# Nanobody substitutions at the S4 domain of a tyrosine–tRNA ligase

The target is the S4 RNA-binding domain of tyrosine–tRNA ligase from Lactobacillus acidophilus.

Target sequence: KNIVDFLVDTKIEPSKRQAREDVKNGAIYVNGDREQSVDFEVDPSSAFDGKYVIIRKGKRKYTLVTI

Starting nanobody, numbered sequentially along the chain: QVQLQESGGGLVQAGGSLTLSCAVSGLTGKNNVMGWFRQAPGKEREFVAAILSNKDPAYYTDSVKGRFTISRDNAKNTVFLQMNSLKPEDTAVYYCAAVELSPRQTIQLSGDMEYWGQGTQVTVSS

This is the structural model for those sequences.
Amino acid sequence: KNIVDFLVDTKIEPSKRQAREDVKNGAIYVNGDREQSVDFEVDPSSAFDGKYVIIRKGKRKYTLVTI
Amino acid sequence: QVQLQESGGGLVQAGGSLTLSCAVSGLTGKNNVMGWFRQAPGKEREFVAAILSNKDPAYYTDSVKGRFTISRDNAKNTVFLQMNSLKPEDTAVYYCAAVELSPRQTIQLSGDMEYWGQGTQVTVSS
């Protein structure tokens, strides 16, 4: 699933526009890695232990998404 | 009822080490997240570290990476935070917290933890 769609579908971002901006600006980390490509694919099968993905937004907002 | 009890806090000099423990009782689900949070005076409670059921990965806020290690003993329902190379900025009340997981759930770790301990004070003197 595309990272922009993932962020909006999980309510981590309020809109696709905001999600693209935050990814490009380096505010989004997926499982600890900064992701700045709006084409990045979040794949649940590549998640830790296959059950979850952790998204960090900014310095302090950590969100866990379960599959 | 779920209860969390922290221990191991205290006063330590900068550069020193402490180990925090959190004993958990009453969790009924097999899938849960446990973590440590801290709150310095006048500041919001912030995420420090989290660990899922019984294995890696562990997650850390940037300011503690390489210095703190979270670990978990599921047989004893206990989570630990090993804190090394402590700095005065680490001074805070440290809270253990837990949330039980279900499929297709979104959990904000800063605000959605279900169960909290009472906290243990860690003070790092210069």
């Amino acid at each position: 699933k595309n990272i922009v769609d993932f962020l909006v579908d999980t309510k981590i971002e309020p809109s696709k526009r905001q999600a693209r901006e935050d990814v490009k600006n380096g505010a989004i980390y997926v499982n600890g890695d900064r992701e700045q490509s709006v084409d990045f694919e979040v794949d649940p099968s590549s998640a830790f232990d296959g059950k979850y993905v952790i998204i960090r937004k900014g310095k302090r907002k950590y969100t866990l998404v379960t599959i | 009822q779920v209860q969390l009890q922290e221990s191991g806090g205290g006063l330590v000099q900068a550069g020193g080490s402490l180990t925090l423990s959190c004993a958990v009782s009453g969790l009924t689900g097999k899938n849960n997240v446990m973590g440590w949070f801290r709150q310095a005076p006048g500041k919001e409670r912030e995420f420090v570290a989290a660990i899922l059921s019984n294995k890696d990965p562990a997650y850390y806020t940037d300011s503690v990476k390489g210095r703190f290690t979270i670990s978990r003993d599921n047989a004893k329902n206990t989570v630990f935070l090993q804190m090394n190379s402590l700095k005065p900025e680490d001074t805070a009340v440290y809270y253990c917290a837990a949330v039980e997981l279900s499929p297709r759930q979104t959990i904000q770790l800063s605000g959605d933890m279900e169960y909290w301990g009472q906290g243990t004070q860690v003070t790092v003197s210069s």

All structures and outcomes here are computed predictions, untested by experiment.

## CDR3 and the target strand

Problem 1. In the starting design, our reference, binder P57 (CDR2) rests on target Y52. In CDR3, I107 packs against target L64 and pairs backbones with it, while P103 and S110 only graze the target. Is P57→L/P103→S/I107→L/S110→T predicted to outperform the reference at binding?

Solution. No, they perform alike, and the reference stays. L57 shifts to target F48, and L107 keeps both interactions with target L64. Gains at target G32 and Y62 may offset losses at R60 and T66.

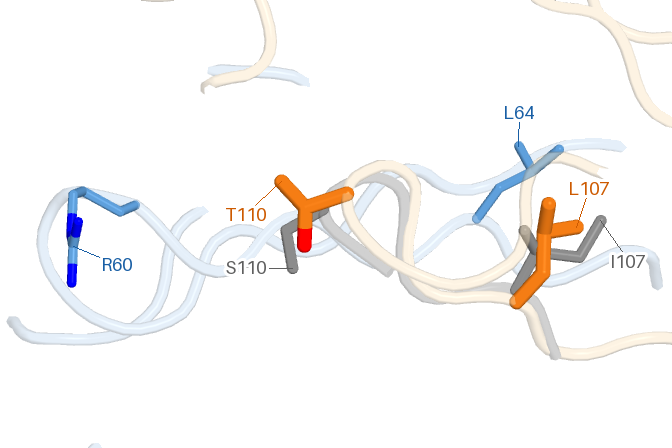
I107→L/S110→T near target R60 and L64, with old side chains gray, new ones orange and target residues blue. Only one of the repeated predictions is pictured each time, with dashes for its possible hydrogen bonds; the description keeps to bonds found in a majority of the models.

Problem 2. Binder S102 and R104 hydrogen-bond to target T66 through their backbones. Which label fits the predicted effect of S102→V/R104→L: beneficial, detrimental or neutral?

Solution. Detrimental. The variant has no reliable pose and is dropped. Although these bonds use the main chain, two new hydrophobic side chains may alter the turn that presents it.

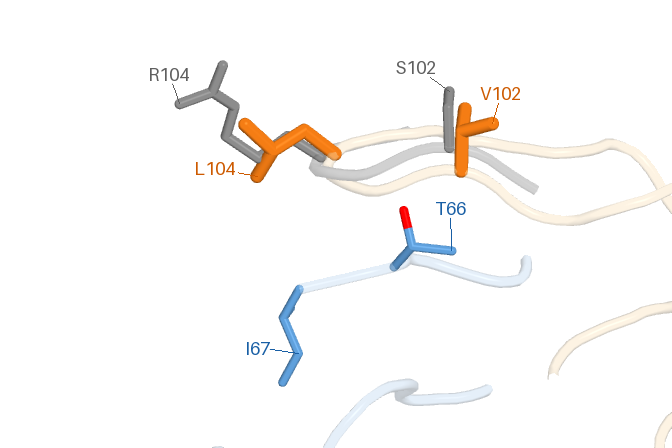
S102→V/R104→L near target T66 and I67.

Problem 3. Binder R104 bonds to target T66, L109 pairs backbones with target Y62 and packs against it, and S110 brushes that tyrosine. If the reference acquires R104→Q/L109→W/S110→L, which way would predicted binding move?

Solution. Downward, most likely, so the reference stands. No convincing complex forms. Tryptophan may be too bulky beside the paired strands, though its effect is not isolated.

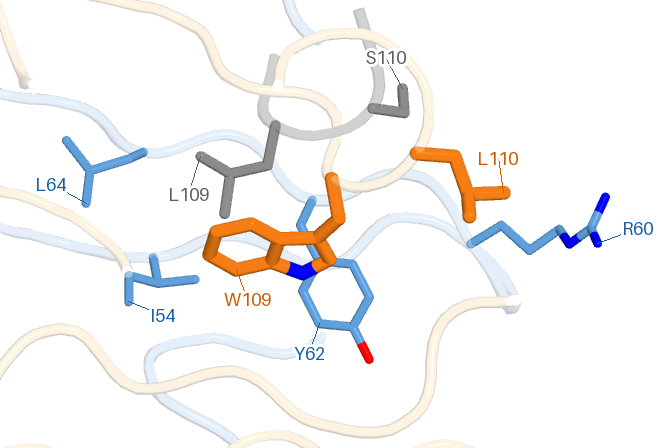
L109→W/S110→L near target I54, R60, Y62 and L64.

## CDR2 and the aromatic patch

Problem 4. Binder L52 contacts target Y52 and L64, binder Y59 lies on target I54, and binder P103 skims target T66 and I67. Is L52→V/Y59→L/P103→S predicted to outperform the reference?

Solution. No, they are about equal, and the reference stays. V52 reaches target Y52 but not L64, L59 still covers target I54, and binder R104 loses a backbone bond. This pose apparently tolerates smaller hydrophobic residues here.

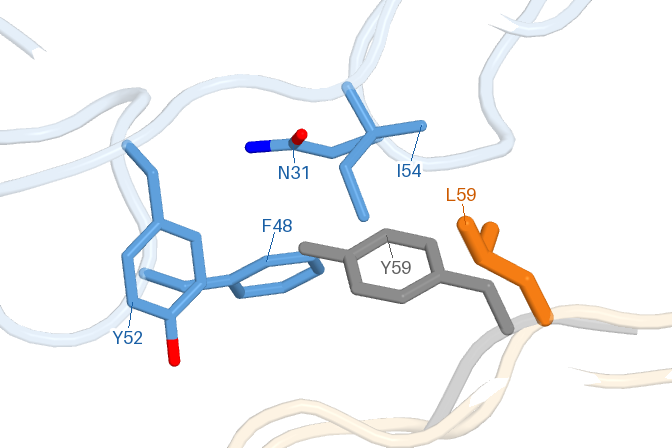
Y59→L near target N31, F48, Y52 and I54.

Problem 5. Binder Y59 packs against target I54, and P103 makes only glancing contact. Is Y59→G/P103→S predicted to be beneficial, detrimental or neutral?

Solution. Neutral, and it is not kept. G59 hardly reaches target I54, and the salt bridge from binder E46 to target R60 disappears, as does a backbone bond from R104. The tyrosine seems to contribute little in this setting.

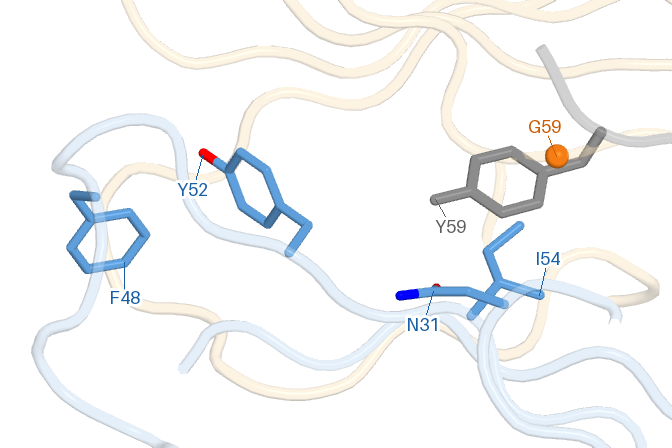
Y59→G near target N31, F48, Y52 and I54.

Problem 6. Binder L52 and P57 both lean on target Y52, and L52 also meets target L64. With L52→F/P57→Y, where would predicted binding go?

Solution. Upward, most likely, and this becomes the reference. F52 spans target Y52, I54 and L64, while Y57 settles on target F48. Binder Y59 now packs against target Y62 and hydrogen-bonds to the backbone of target G32, and binder N31 bonds to target Y52, though L101 leaves target L64. The two rings probably cover this hydrophobic surface more fully and seat their neighbours.

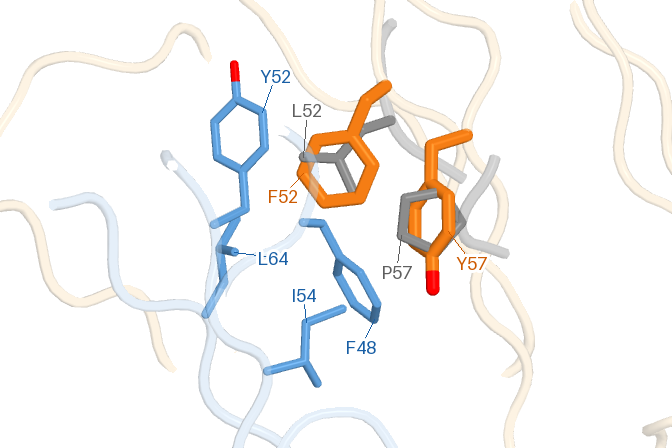
L52→F/P57→Y near target F48, Y52, I54 and L64.

Problem 7. Binder Y57 rests on target F48. Binder Y59 touches target N31, G32, F48, I54 and Y62, with a hydrogen bond to G32. Is Y57→M/Y59→G predicted to outperform the reference?

Solution. No, it underperforms badly, has no dependable pose and is discarded. Glycine at 59 was tolerated in round 5, but the tyrosine has since gained partners and may matter more. Losing the ring at 57 could also contribute.

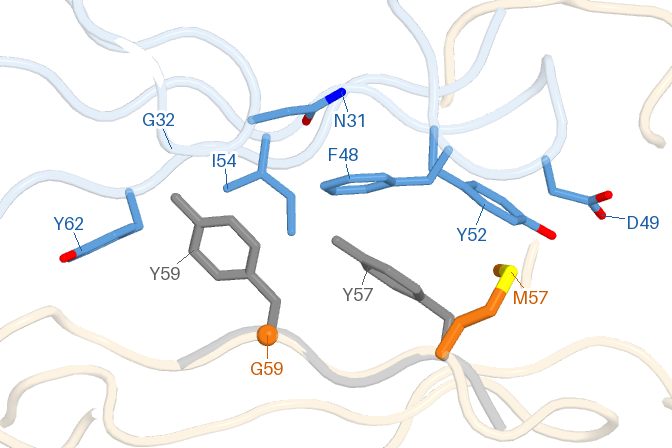
Y57→M/Y59→G, overlaid on the reference pose, near target N31, G32, F48, D49, Y52, I54 and Y62.

## Along the CDR3 loop

Problem 8. Binder T106 lightly touches target T10, T63, L64 and V65. Binder L109 pairs with target Y62 and packs against Y62 and L64. Is T106→L/L109→A predicted to be beneficial, detrimental or neutral?

Solution. Strongly detrimental, so the reference stays. The variant finds no reliable pose. Alanine probably leaves target Y62 poorly covered, and leucine may fit badly at 106.

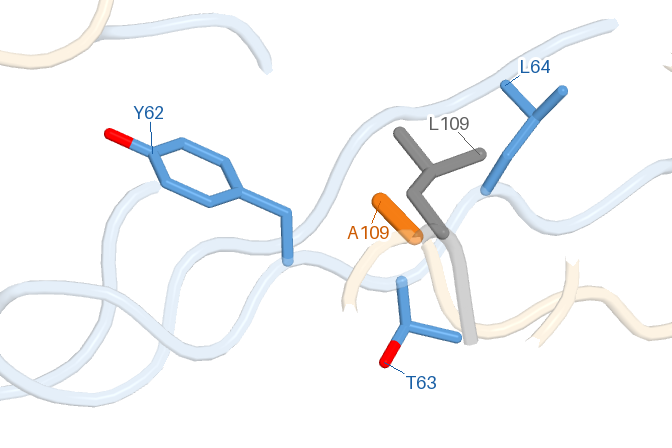
L109→A near target Y62, T63 and L64.

Problem 9. Binder R104 and Q105 hold target T66 through backbone bonds, Q105 also packs against it, and T106 sits loosely by target T10 and V65. Which way would R104→G/Q105→M/T106→V move predicted binding?

Solution. Upward, most likely, and all three are carried forward. G104 and M105 preserve the backbone bonds, and V106 packs against target T10 and V65. Valine has threonine's shape with a methyl in place of the hydroxyl, which plausibly suits this spot, though the credit cannot be divided.

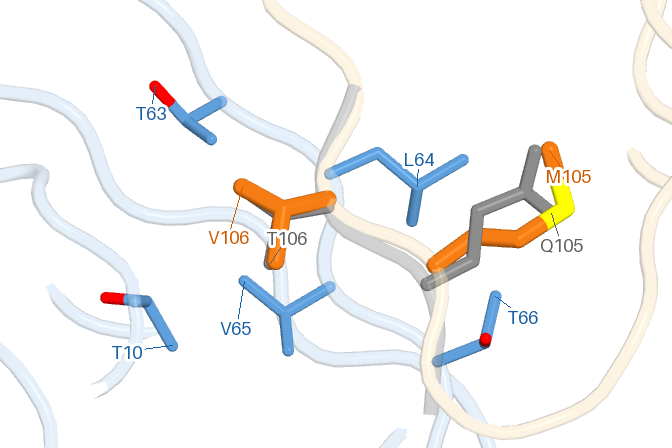
Q105→M/T106→V near target T10, T63, L64, V65 and T66.

Problem 10. Binder A58 (CDR2), V99 and E114 (both CDR3) have no lasting target contact, and Q108 grazes target K61, Y62 and T63. Is A58→T/V99→N/Q108→N/E114→K predicted to outperform the reference?

Solution. Yes, it does, and becomes the new reference. N108 only brushes target Y62 and T63, and the other three remain out of steady contact. The contacts do not explain the gain.

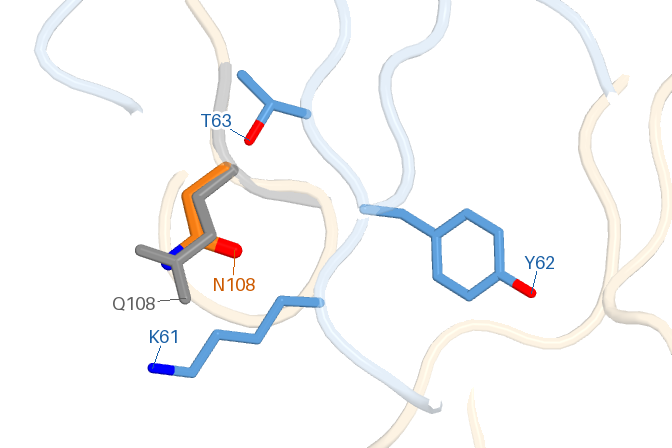
Q108→N near target K61, Y62 and T63.

## Around the target's tyrosines

Problem 11. Binder N31 (CDR1) skims target Y52, and binder N54 (CDR2) hydrogen-bonds to target D49. Binder Y59 bonds to target G32 amid contacts with target N31, I54 and Y62. Is N31→F/N54→Y/Y59→S predicted to be beneficial, detrimental or neutral?

Solution. Strongly detrimental. The variant lacks a credible pose and is dropped. Serine cannot span the surface that Y59 covers, which echoes round 7, but the two added rings may also interfere.

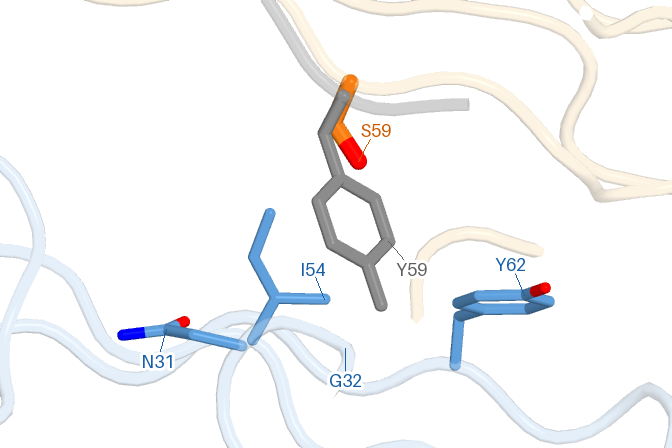
Y59→S near target N31, G32, I54 and Y62.

Problem 12. Binder Y57 lies on target F48, and binder L109 packs against target Y62 and L64. Where would Y57→F/L109→T take predicted binding?

Solution. Downward, most likely, so the reference holds. Yet F57 touches target F48, Y52 and I54, and T109, though no longer packing on L64, keeps its hold on target Y62 and adds a hydrogen bond. The contacts offer no clear explanation, but a small polar residue may suit 109 less well than leucine.

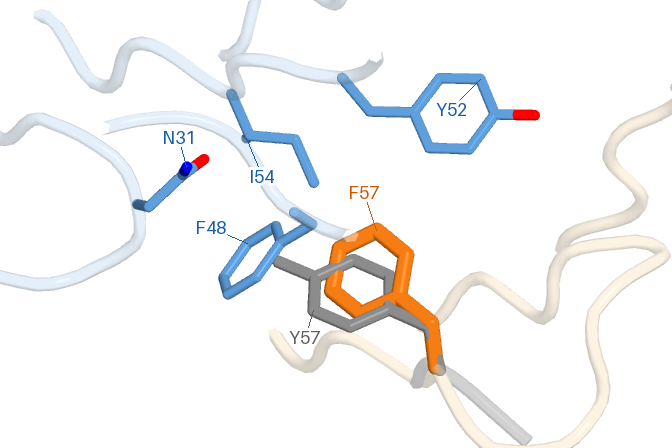
Y57→F near target N31, F48, Y52 and I54.

## CDR1 and CDR3 beside target L64

Problem 13. Binder V33 (CDR1) packs against target L64, and binder N108 grazes target Y62 and T63. Is V33→I/N108→E predicted to outperform the reference?

Solution. Yes, and both are kept. I33 stays on target L64, and E108 lies against target K61. Binder F52 gains target F48, while L109 loses target L64. The extra carbon at 33 may fill space better, and glutamate may complement the lysine's charge, although no salt bridge appears.

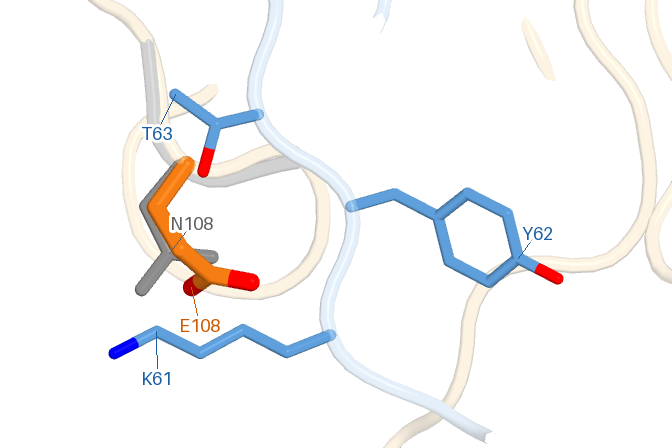
N108→E near target K61, Y62 and T63.

Problem 14. Binder I33 rests on target L64, and the backbone of G104 bonds to target T66. Is I33→R/G104→P predicted to be beneficial, detrimental or neutral?

Solution. Strongly detrimental, and it is rejected. R33 keeps target L64 and bonds to T66, and binder K55 gains a salt bridge with target D49. However, P104 loses contact, S102 loses its bond to target T66, and L101 leaves target Y52 and L64. Proline has no backbone NH and probably distorts the turn, while arginine brings charge to a hydrophobic site.

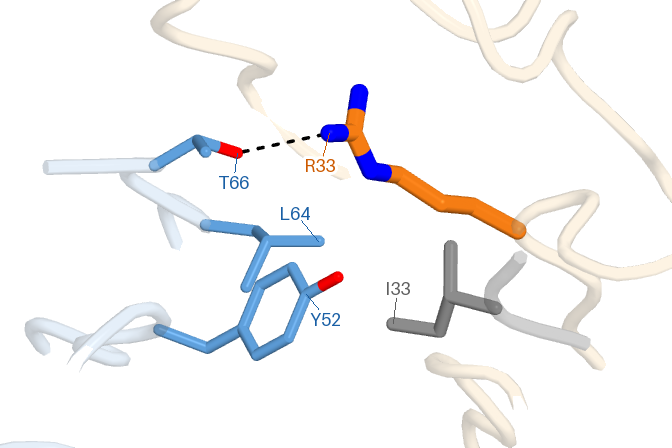
I33→R near target Y52, L64 and T66.

Problem 15. Binder I33 covers target L64, Y57 contacts target F48 and D49, and G104 bonds to target T66. Which way would I33→N/Y57→L/G104→S move predicted binding?

Solution. Sharply downward, most likely, and the reference is unchanged. No trustworthy pose emerges. Asparagine is probably a poor partner for target L64, but all three contact sites change at once.

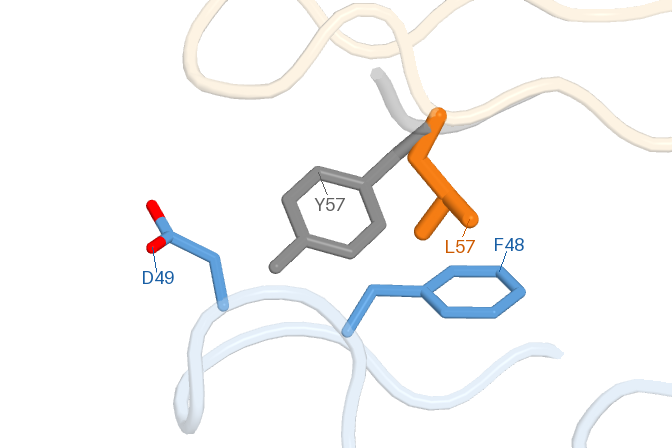
Y57→L, overlaid on the reference pose, near target F48 and D49.

Problem 16. Binder L101 packs against target Y52 and L64. Binder N31 brushes target K51 and Y52, and P103 brushes target T66 and I67. Is N31→F/L101→V/P103→F predicted to outperform the reference?

Solution. No, it falls far short and is discarded. F31 makes no steady contact, V101 trades target Y52 for T66, and F103 reaches target I67. Binder L109 regains target L64, but M105 and I107 lose their packing and the E46 salt bridge breaks, suggesting that CDR3 sits less well.

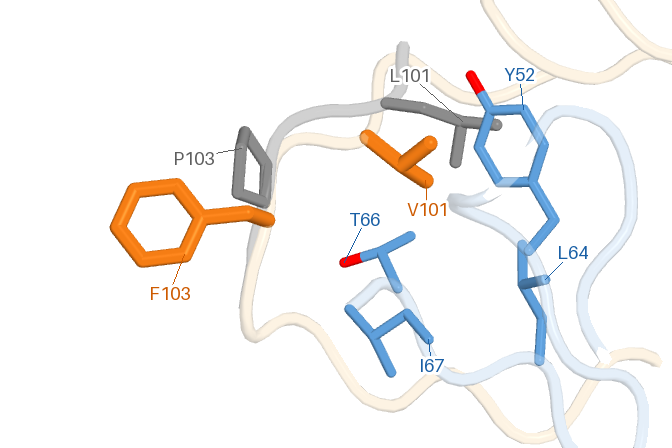
L101→V/P103→F near target Y52, L64, T66 and I67.

Problem 17. Binder P103 skims target T66 and I67, G104 bonds to target T66, and E108 lies against target K61. Is P103→V/G104→R/E108→Q predicted to be beneficial, detrimental or neutral?

Solution. Neutral, so the reference stays. V103 remains peripheral, R104 makes the same backbone bonds, and Q108 only grazes target Y62 and T63. Neither glycine at 104 nor the contact with target K61 seems essential.

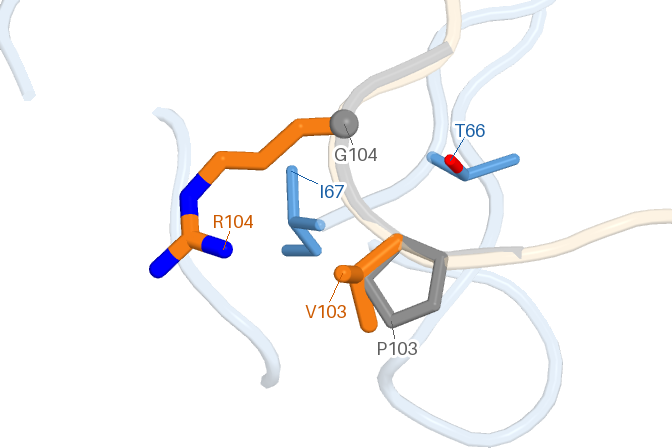
P103→V/G104→R near target T66 and I67.

## The whole interface

The best design comes from round 13 and accumulates the substitutions of rounds 6, 9, 10 and 13. It is predicted to bind far better than the start, with a confidently modelled interface.

Final sequence: QVQLQESGGGLVQAGGSLTLSCAVSGLTGKNNIMGWFRQAPGKEREFVAAIFSNKDYTYYTDSVKGRFTISRDNAKNTVFLQMNSLKPEDTAVYYCAANELSPGMVIELSGDMKYWGQGTQVTVSS

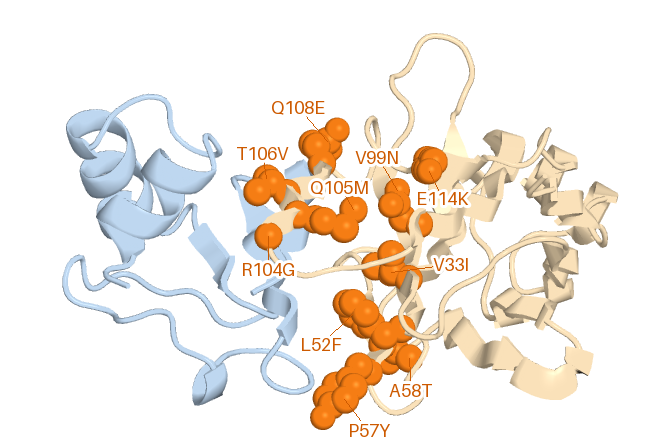
The final complex, with the target pale blue, the binder pale orange and side chains that differ from the start as orange spheres.

The predictions favor a CDR3 whose backbone pairs with target Y62, L64 and T66 through binder positions 109, 107, 105 and 104. Hydrophobic side chains surround this pairing: I33, L101 and I107 on target L64, V106 on target T10 and V65, and L109 on target Y62. Position 104 accepts glycine or arginine.

They also favor aromatic residues at binder 52, 57 and 59 over target F48, Y52 and I54, with tyrosine at 59 bonding to target G32. In the framework, binder F47 and T61 meet target Y62, while acidic E46 and D62 form salt bridges with target R60 and R56.

The substitutions to avoid, judged only in combinations, are polar or charged residues at binder 33, proline at 104, phenylalanine at 31, tryptophan or small residues at 109, and small residues at 59 once the neighbouring rings are in place.